User: The target is a Single Cache domain-containing protein: MRRTLLLATGLLLAAHTAIASEYATAKDAEAMVTKAISAIKANKQATYDEITAKDPKWVDRDLYPVVYDLQGKVLAHGQNAKQVGKDLIDMKDPDGKLFVKERVDLAQSKGKFWQDYKFTDPVTKKVLPKQMYCEKLEDTVVCAGIYKR
The starting minibinder is: SMEELSEKYLAARRLRIAMVEEYKRRTAAGERTPEQKKEAFKAANKVHDYMMDLLEKMKIEAGM

Predicted starting complex, target first:
């Protein structure tokens, strides 16, 4: 009997355990940003347009990309197209943190980073911890965020 | 009421997640024409737009 039959059986069992949870993970956020950067390098404006249109390849549960310039202007937004073109540099989280300013500053100093911030959940009114994974790409910052569950 | 808006939002969120997952599954299986993909994409976006409308109504009702 060939050794390959046992390996194939093991691979099939592993595939059946890949049921996605209701919420995206830290690894999902890193993968989303990496994918977005590759696509932006290939065709910048077309990728921004796809992200903002919520093309399904840029949607994973509550996870989506957002792109800023280094002045805090939104260039693409995977949830809310109305944010595109707005300068958010002075936006504060519920604790008063200038989280967009911090985001663009970290992009310039670190290049790749995780940023903690908070968000008021409109459903429960609770302030929830969130994390944003970001990478600098030329004169932009490419991010995707998750809830800390 | 706020409770009704919240329930509609969570139901729409689950629906959109399922629609996007089905879109990705059928696309990987080669089961849709470009036109069918566009229609499924538009349908998922209509649910998203409804969710955003519900969020806005919840903010108004809460004084946010």
């Amino acid at each position: 009997m060939r050794r390959t039959l046992l390996l194939a059986t093991g691979l099939l069992l592993a595939a059946h355990t890949a049921i996605a949870s209701e919420y995206a993970t830290a690894k999902d956020a890193e993968a989303m940003v990496t994918k977005a950067i590759s696509a932006i390098k290939a065709n910048k404006q077309a990728t921004y347009d796809e992200i903002t249109a919520k093309d399904p390849k840029w949607v994973d549960r509550d996870l989506y990309p957002v792109v800023y310039d280094l002045q805090g202007k939104v260039l693409a937004h995977g949830q809310n197209a109305k944010q595109v073109g707005k300068d958010l540099i002075d936006m504060k989280d519920p604790d008063g943190k200038l989280f967009v300013k911090e985001r663009v500053d970290l992009a310039q100093s670190k290049g790749k980073f995780w940023q903690d911030y908070k968000f008021t959940d409109p459903v429960t009114k609770k302030v929830l911890p969130k994390q944003m994974y970001c990478e600098k790409l030329e004169d932009t910052v490419v991010c995707a965020g998750i809830y800390k569950r | 009421s706020m409770e009704e808006l919240s329930e509609k939002y969570l139901a729409a969120r689950r629906l959109r997640i399922a629609m996007v997952e089905e879109y990705k599954r059928r696309t990987a299986a080669g089961e849709r024409t470009p036109e069918q993909k566009k229609e499924a994409f538009k349908a998922a976006n209509k649910v998203h737009d409804y969710m955003m409308d519900l969020l806005e109504k919840m903010k108004i009702e809460a004084g946010m």
How does it sit?

Expert: All structures and outcomes here come from prediction, with no affinity measured. The binder lays two helices against a loop-rich face of the target. On the first, Tyr9 and Leu10 meet target Val123, Arg13 forms salt bridges with target Glu22 and Asp62, and Val20, Tyr23 and Lys24 engage target Pro56 and Val59. On the second, Phe41 covers target Ala53 through Pro56, and His48 reaches target Lys54 and Gln79. The terminal Met64 rests against target Thr120. Each variant is compared with the parent, the best design so far.

User: What does Arg13Ile + Val20Ser + Met58Lys do?

Expert: Predicted affinity falls sharply, and the variant cannot be placed reliably. Isoleucine cannot keep Arg13's salt bridges, serine offers target Val59 less nonpolar surface, and Lys58 could bring positive charge near target Lys125. Any of these might contribute.

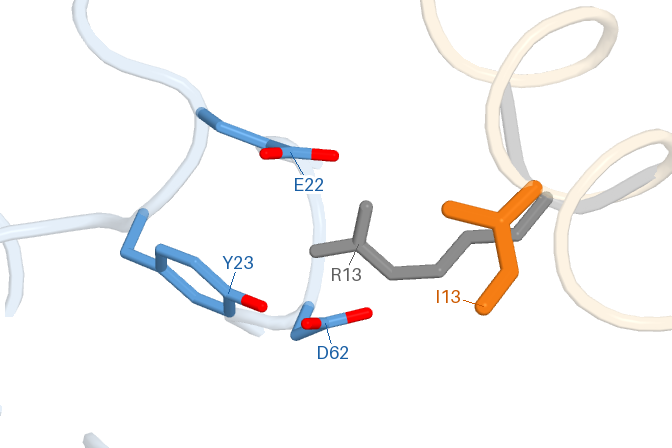
Arg13Ile is overlaid on the parent's pose near target Glu22 and Asp62, with the old side chain gray, the new one orange and target residues blue. Dashes in these pictures mark polar contacts in a single prediction; only those that persist from model to model count as bonds in the text.

User: And Tyr23His + Phe41Trp + Met64Phe?

Expert: This is a poorer predicted binder, with an uncertain pose. Both rings that meet target Pro56 change, along with the terminal residue beside target Thr120, so their effects cannot be separated.

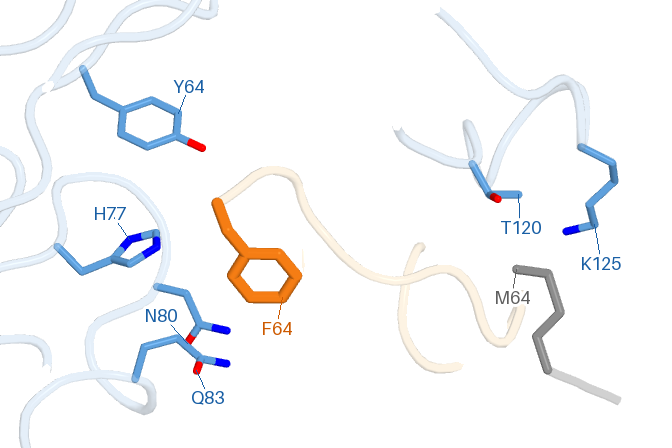
Met64Phe is overlaid on the parent's pose near target His77, Gln83 and Thr120.

User: What about Tyr23Leu + Asn45Asp + Met64Tyr?

Expert: These changes are predicted to impair binding severely, leaving no dependable pose. Leu23 removes a ring from beside target Pro56. Asn45 hydrogen-bonds to the backbone of target Ala53, and aspartate lacks its amide donor, another possible cost.

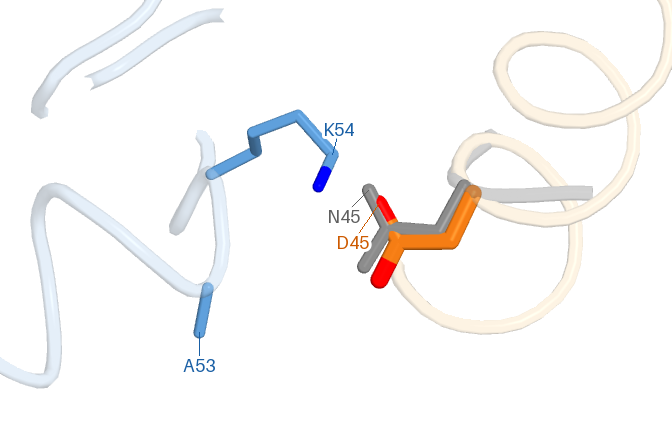
Asn45Asp is overlaid on the parent's pose beside target Ala53 and Lys54.

User: How does Ser6Ala + Tyr23His fare?

Expert: Predicted affinity drops steeply, and the placement is unresolved. In the parent, Ser6 only grazes target Val123, while Tyr23 lies against target Pro56. Those contacts do not explain so large a loss.

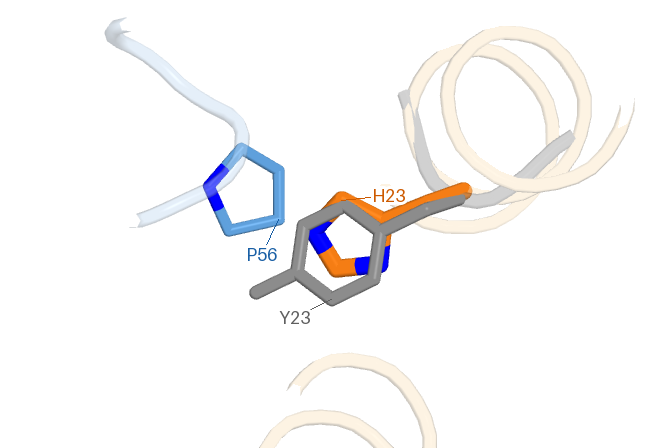
Tyr23His is overlaid on the parent's pose beside target Pro56.

User: And Tyr23Lys alone?

Expert: It is a much poorer predicted binder, again without a trustworthy pose. Here a single change is responsible. A flexible, charged chain presumably substitutes badly for a flat ring against target Pro56.

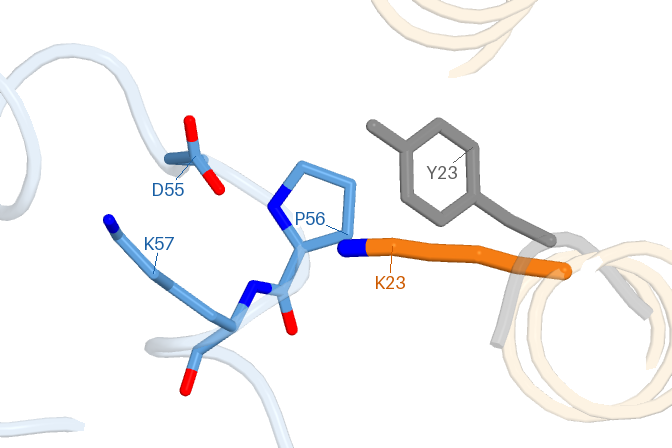
Tyr23Lys is overlaid on the parent's pose near target Asp55, Pro56 and Lys57.

User: What happens with Ser6Ala + Arg16Gln + Lys24Arg?

Expert: Predicted affinity falls a long way, and no clear arrangement emerges. The parent's Ser6 is marginal, Arg16 only brushes target Lys54 and Val59, and Lys24 hydrogen-bonds to the target's Val59 backbone. Arginine could do that too, so the cause is unclear. The starting design remains the parent.

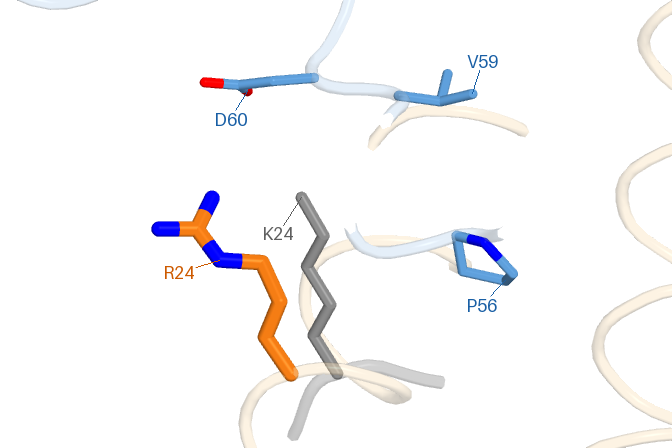
Lys24Arg is shown near target Pro56, Val59 and Asp60.

User: What about Arg16Tyr + Ala62Tyr + Met64Phe?

Expert: Predicted affinity rises greatly, and this becomes the parent. The pose shifts, and Tyr16 now lies against target Val59. Where Ala62 only skimmed target Lys125, Tyr62 meets target Gln79, Phe119, Pro122 and Tyr147. Phe64 leaves target Thr120 for a largely nonpolar pocket of target Gln83, Leu88, Met91 and Phe99, while its backbone hydrogen-bonds to target Tyr117 and Lys130.

The aromatic rings probably anchor the tail by burying nonpolar surface, outweighing the lost bonds from Arg13 to target Glu22 and from Asn45 to target Ala53. The credit is shared, since Met64Phe also appeared in a poorer variant.

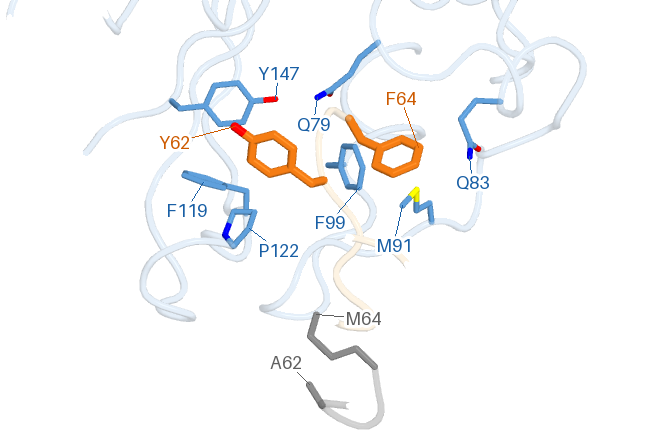
Met64Phe and Ala62Tyr are shown near target Gln79, Met91, Phe99 and Phe119, with the old binder laid onto the new pose.

User: And Tyr23His + Arg32Phe?

Expert: The pair is predicted to improve binding, and both changes carry forward. His23 keeps a ring against target Pro56, while position 32, in the binder's connecting loop, makes no lasting target contact either way. The contacts do not explain the gain. His23 appeared in poorer variants earlier, so its effect may depend on the accompanying changes or the anchored tail.

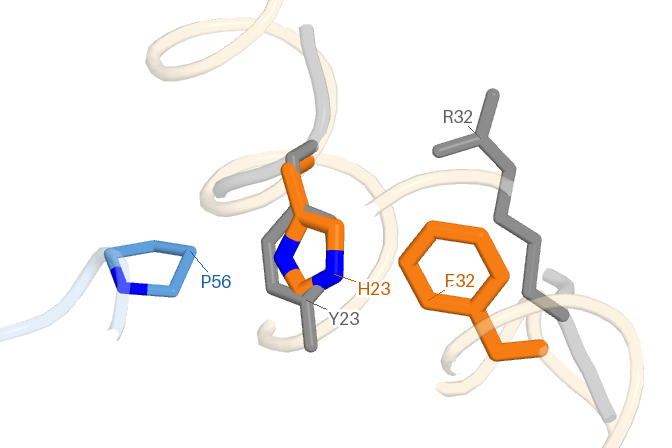
Tyr23His and Arg32Phe are shown with target Pro56.

User: What does Lys24Trp + Phe64Met do?

Expert: It makes a far poorer predicted binder whose position is uncertain. Tryptophan replaces the lysine that hydrogen-bonds to the backbone of target Pro56 and Val59, and methionine takes the ring out of the pocket by target Leu88 and Phe99. Either end of the interface could be weakened.

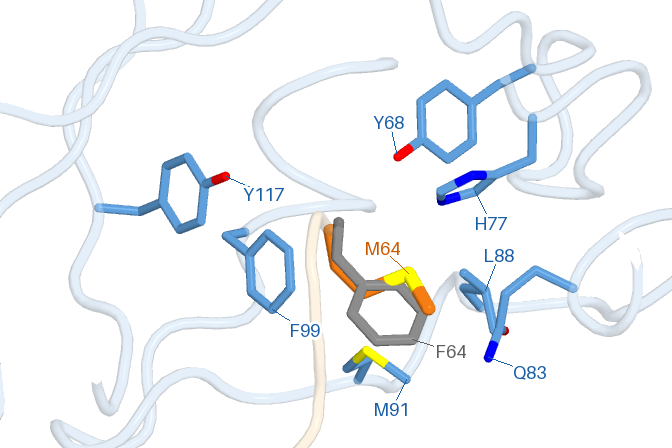
Phe64Met is shown near target Gln83, Leu88, Met91 and Phe99.

User: How about Asn45Trp + Leu55Phe?

Expert: Predicted affinity falls heavily, with no reliable pose. On the parent's second helix, Asn45 lightly contacts target Ala53 and Lys54, and Leu55 sits against target Pro122. The larger rings may crowd these loops.

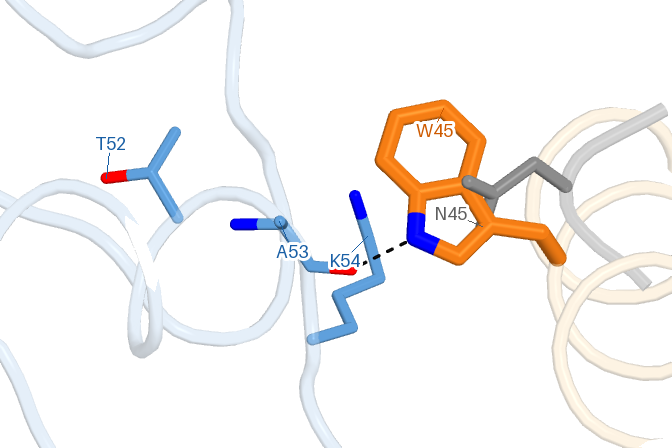
Asn45Trp is shown beside target Thr52, Ala53 and Lys54.

User: And Glu61Pro?

Expert: This is a better predicted binder and becomes the parent. Glu61 lay against target Met91, whereas Pro61 meets target Phe119. Proline suits an aromatic neighbor and restricts the backbone, which may steady the tail. Elsewhere, Arg13 regains its salt bridge to target Glu22, although Ser6 and Tyr9 lose contact with target Val123.

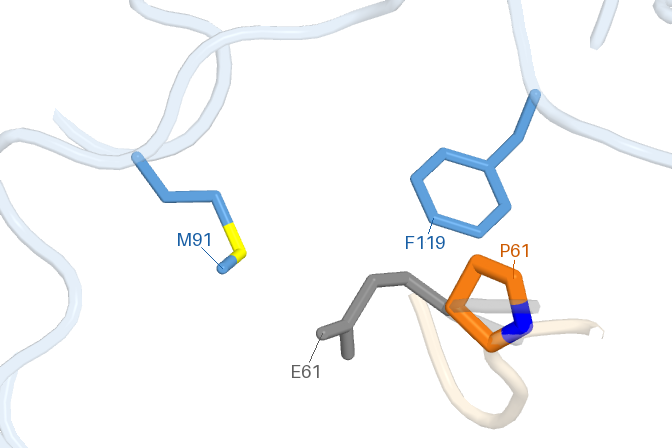
Glu61Pro is shown with target Met91 and Phe119.

User: What about Arg13Phe + Tyr62Trp + Phe64Ser?

Expert: Together they are predicted to impair binding greatly. Phe13 lies against target Tyr23, Arg61 and Asp62 but cannot form salt bridges. Trp62 keeps target Asn80 while losing target Gln79 and the backbone bond to target Gln83. Ser64 retains only a backbone bond to target Tyr117, vacating the pocket. Lost charge pairing and lost burial probably both matter.

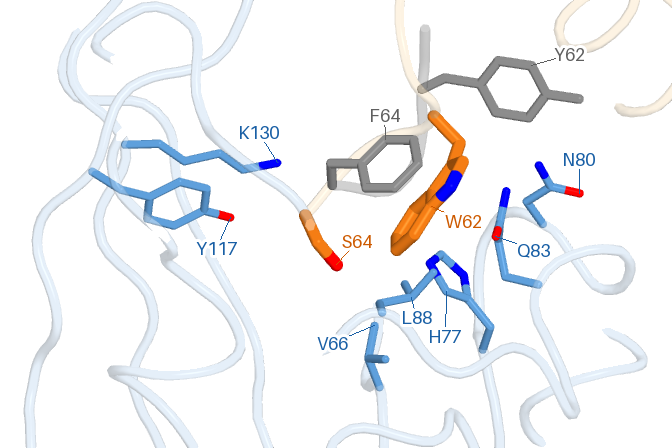
Phe64Ser and Tyr62Trp are shown near target Asn80, Gln83, Leu88 and Tyr117.

User: And Glu56Lys + Met58His + Tyr62Leu?

Expert: Predicted affinity falls. Glu56 formed a salt bridge with target Lys82, so Lys56 turns an attraction into a likely repulsion. His58 gives up methionine's contact with target Lys125. Leu62 still meets target Asn80 but loses target Gln79 and the backbone bond to target Gln83.

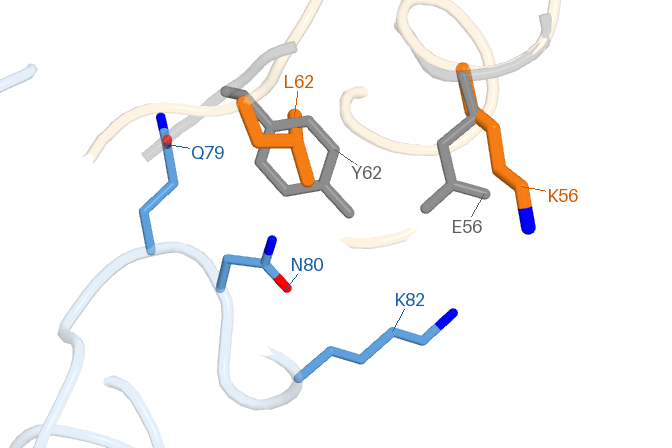
Tyr62Leu and Glu56Lys are shown near target Gln79, Asn80 and Lys82.

User: How does Ile17Tyr + His48Arg + Ile60Val compare?

Expert: It is a poorer predicted binder. Tyr17 stays against target Arg61 and adds a hydrogen bond to the target's Asp62 backbone. Arg48 bonds to the target's Gln79 backbone but puts positive charge beside target Lys54. Position 60 trades target Lys125 for Pro122, and Tyr62 loses its backbone bond to target Gln83. Repulsion and a disturbed tail may outweigh the added bonds.

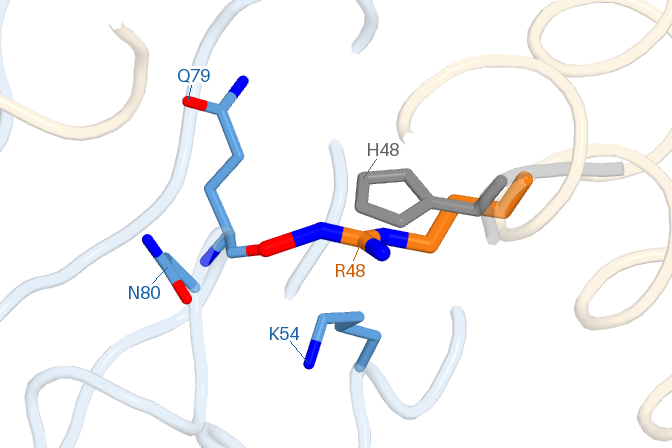
His48Arg is shown near target Lys54, Gln79 and Asn80.

User: What does Lys24Arg + Phe64Tyr do?

Expert: Predicted affinity is essentially unchanged, so the parent stays. Arg24 keeps the bond to the target's Val59 backbone and adds one at target Pro56. Tyr64 loses target Leu88 but holds the rest of the pocket and the backbone bonds. Both changes seem to preserve the chemistry that matters.

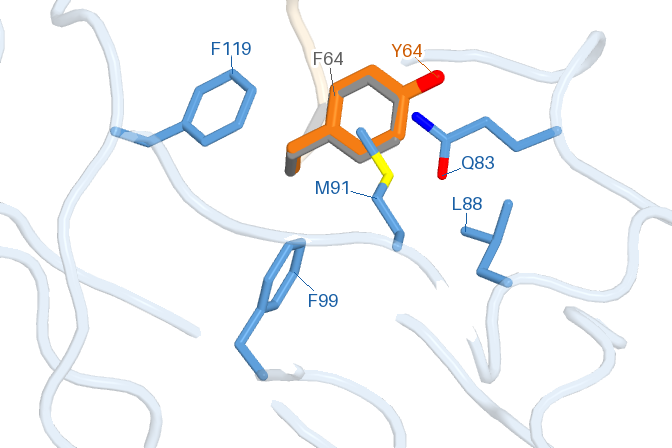
Phe64Tyr is shown among target Gln83, Leu88, Met91, Phe99 and Phe119.

User: And Tyr9His + Met58Gln + Pro61Ser?

Expert: Predicted binding holds about level, and the parent is kept. His9 stays against target Pro122 and adds a hydrogen bond to target Lys125, from which position 58 largely withdraws. Ser61 still meets target Phe119. Proline therefore seems dispensable in this combination, and its earlier benefit may partly reflect removing glutamate.

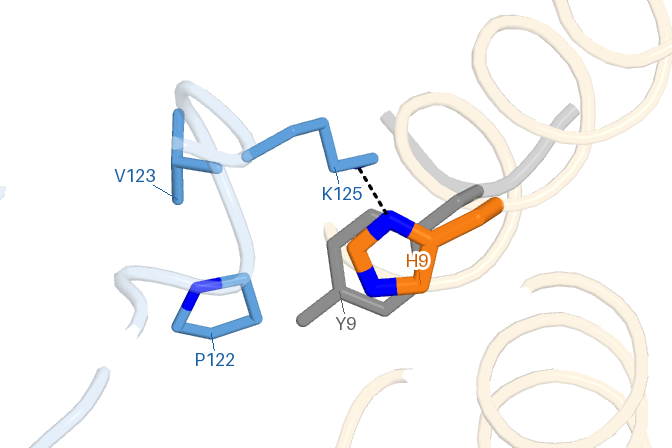
Tyr9His is shown near target Pro122, Val123 and Lys125.

User: What about Ile17Val + Phe41Leu + Gly63Ser?

Expert: Predicted affinity falls markedly. Val17 scarcely reaches target Arg61, and Leu41 keeps only Pro56 of the target stretch that phenylalanine covered. Gly63 made backbone bonds to target His77, Gln79 and Gln83. Ser63 keeps only the first, though it meets target Phe119 and bonds to target Lys130. Its neighbors Tyr62 and Phe64 also lose backbone bonds, suggesting that the tail fits best with glycine, but the smaller helix side chains may share the blame.

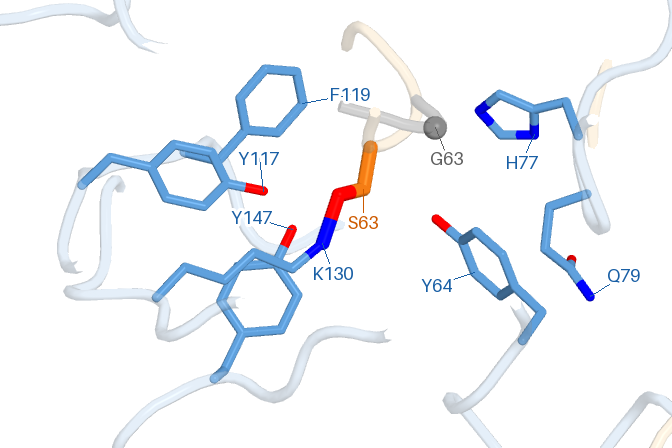
Gly63Ser is shown near target His77, Gln79, Phe119 and Lys130.

User: Which design is best overall?

Expert: The Glu61Pro variant, which also carries Arg16Tyr + Tyr23His + Arg32Phe + Ala62Tyr + Met64Phe. It is a far better predicted binder than the start, with a confidently modelled interface.
Its sequence is: SMEELSEKYLAARRLYIAMVEEHKRRTAAGEFTPEQKKEAFKAANKVHDYMMDLLEKMKIPYGF

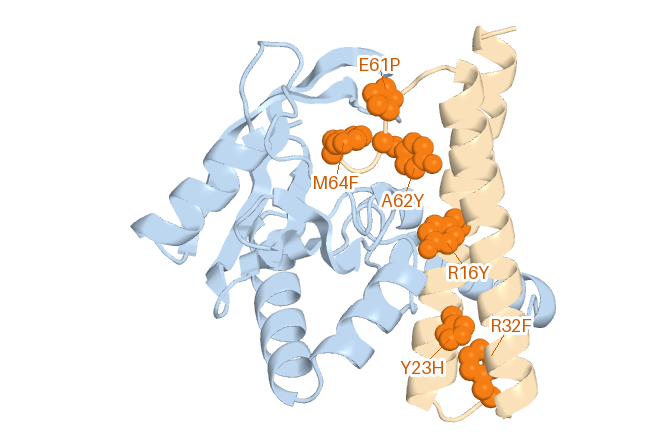
The final complex shows the target in pale blue and the binder in pale orange, with side chains that differ from the start as orange spheres.

User: What does this target want from a binder?

Expert: The predictions favor an anchored tail: phenylalanine or tyrosine at binder position 64 in the pocket by target Met91, Phe99 and Phe119, glycine at 63 for backbone hydrogen bonds, tyrosine at 62 by target Gln79 and Asn80, and a small uncharged residue such as proline at 61.

Along the helices, they favor rings at 16, 23 and 41 against the target's Ala53 to Val59 stretch, and lysine or arginine at 24 to bond with its backbone. Arg13 pairs with target Glu22 and Asp62, and Glu56 with target Lys82.

They disfavor lysine at 23, positive charge facing target Lys54 or Lys82, extra bulk at 45 and 55, smaller side chains at 17 and 41, and losing the ring at 64. Apart from Tyr23Lys, these cautions come from combined changes, so each is tentative.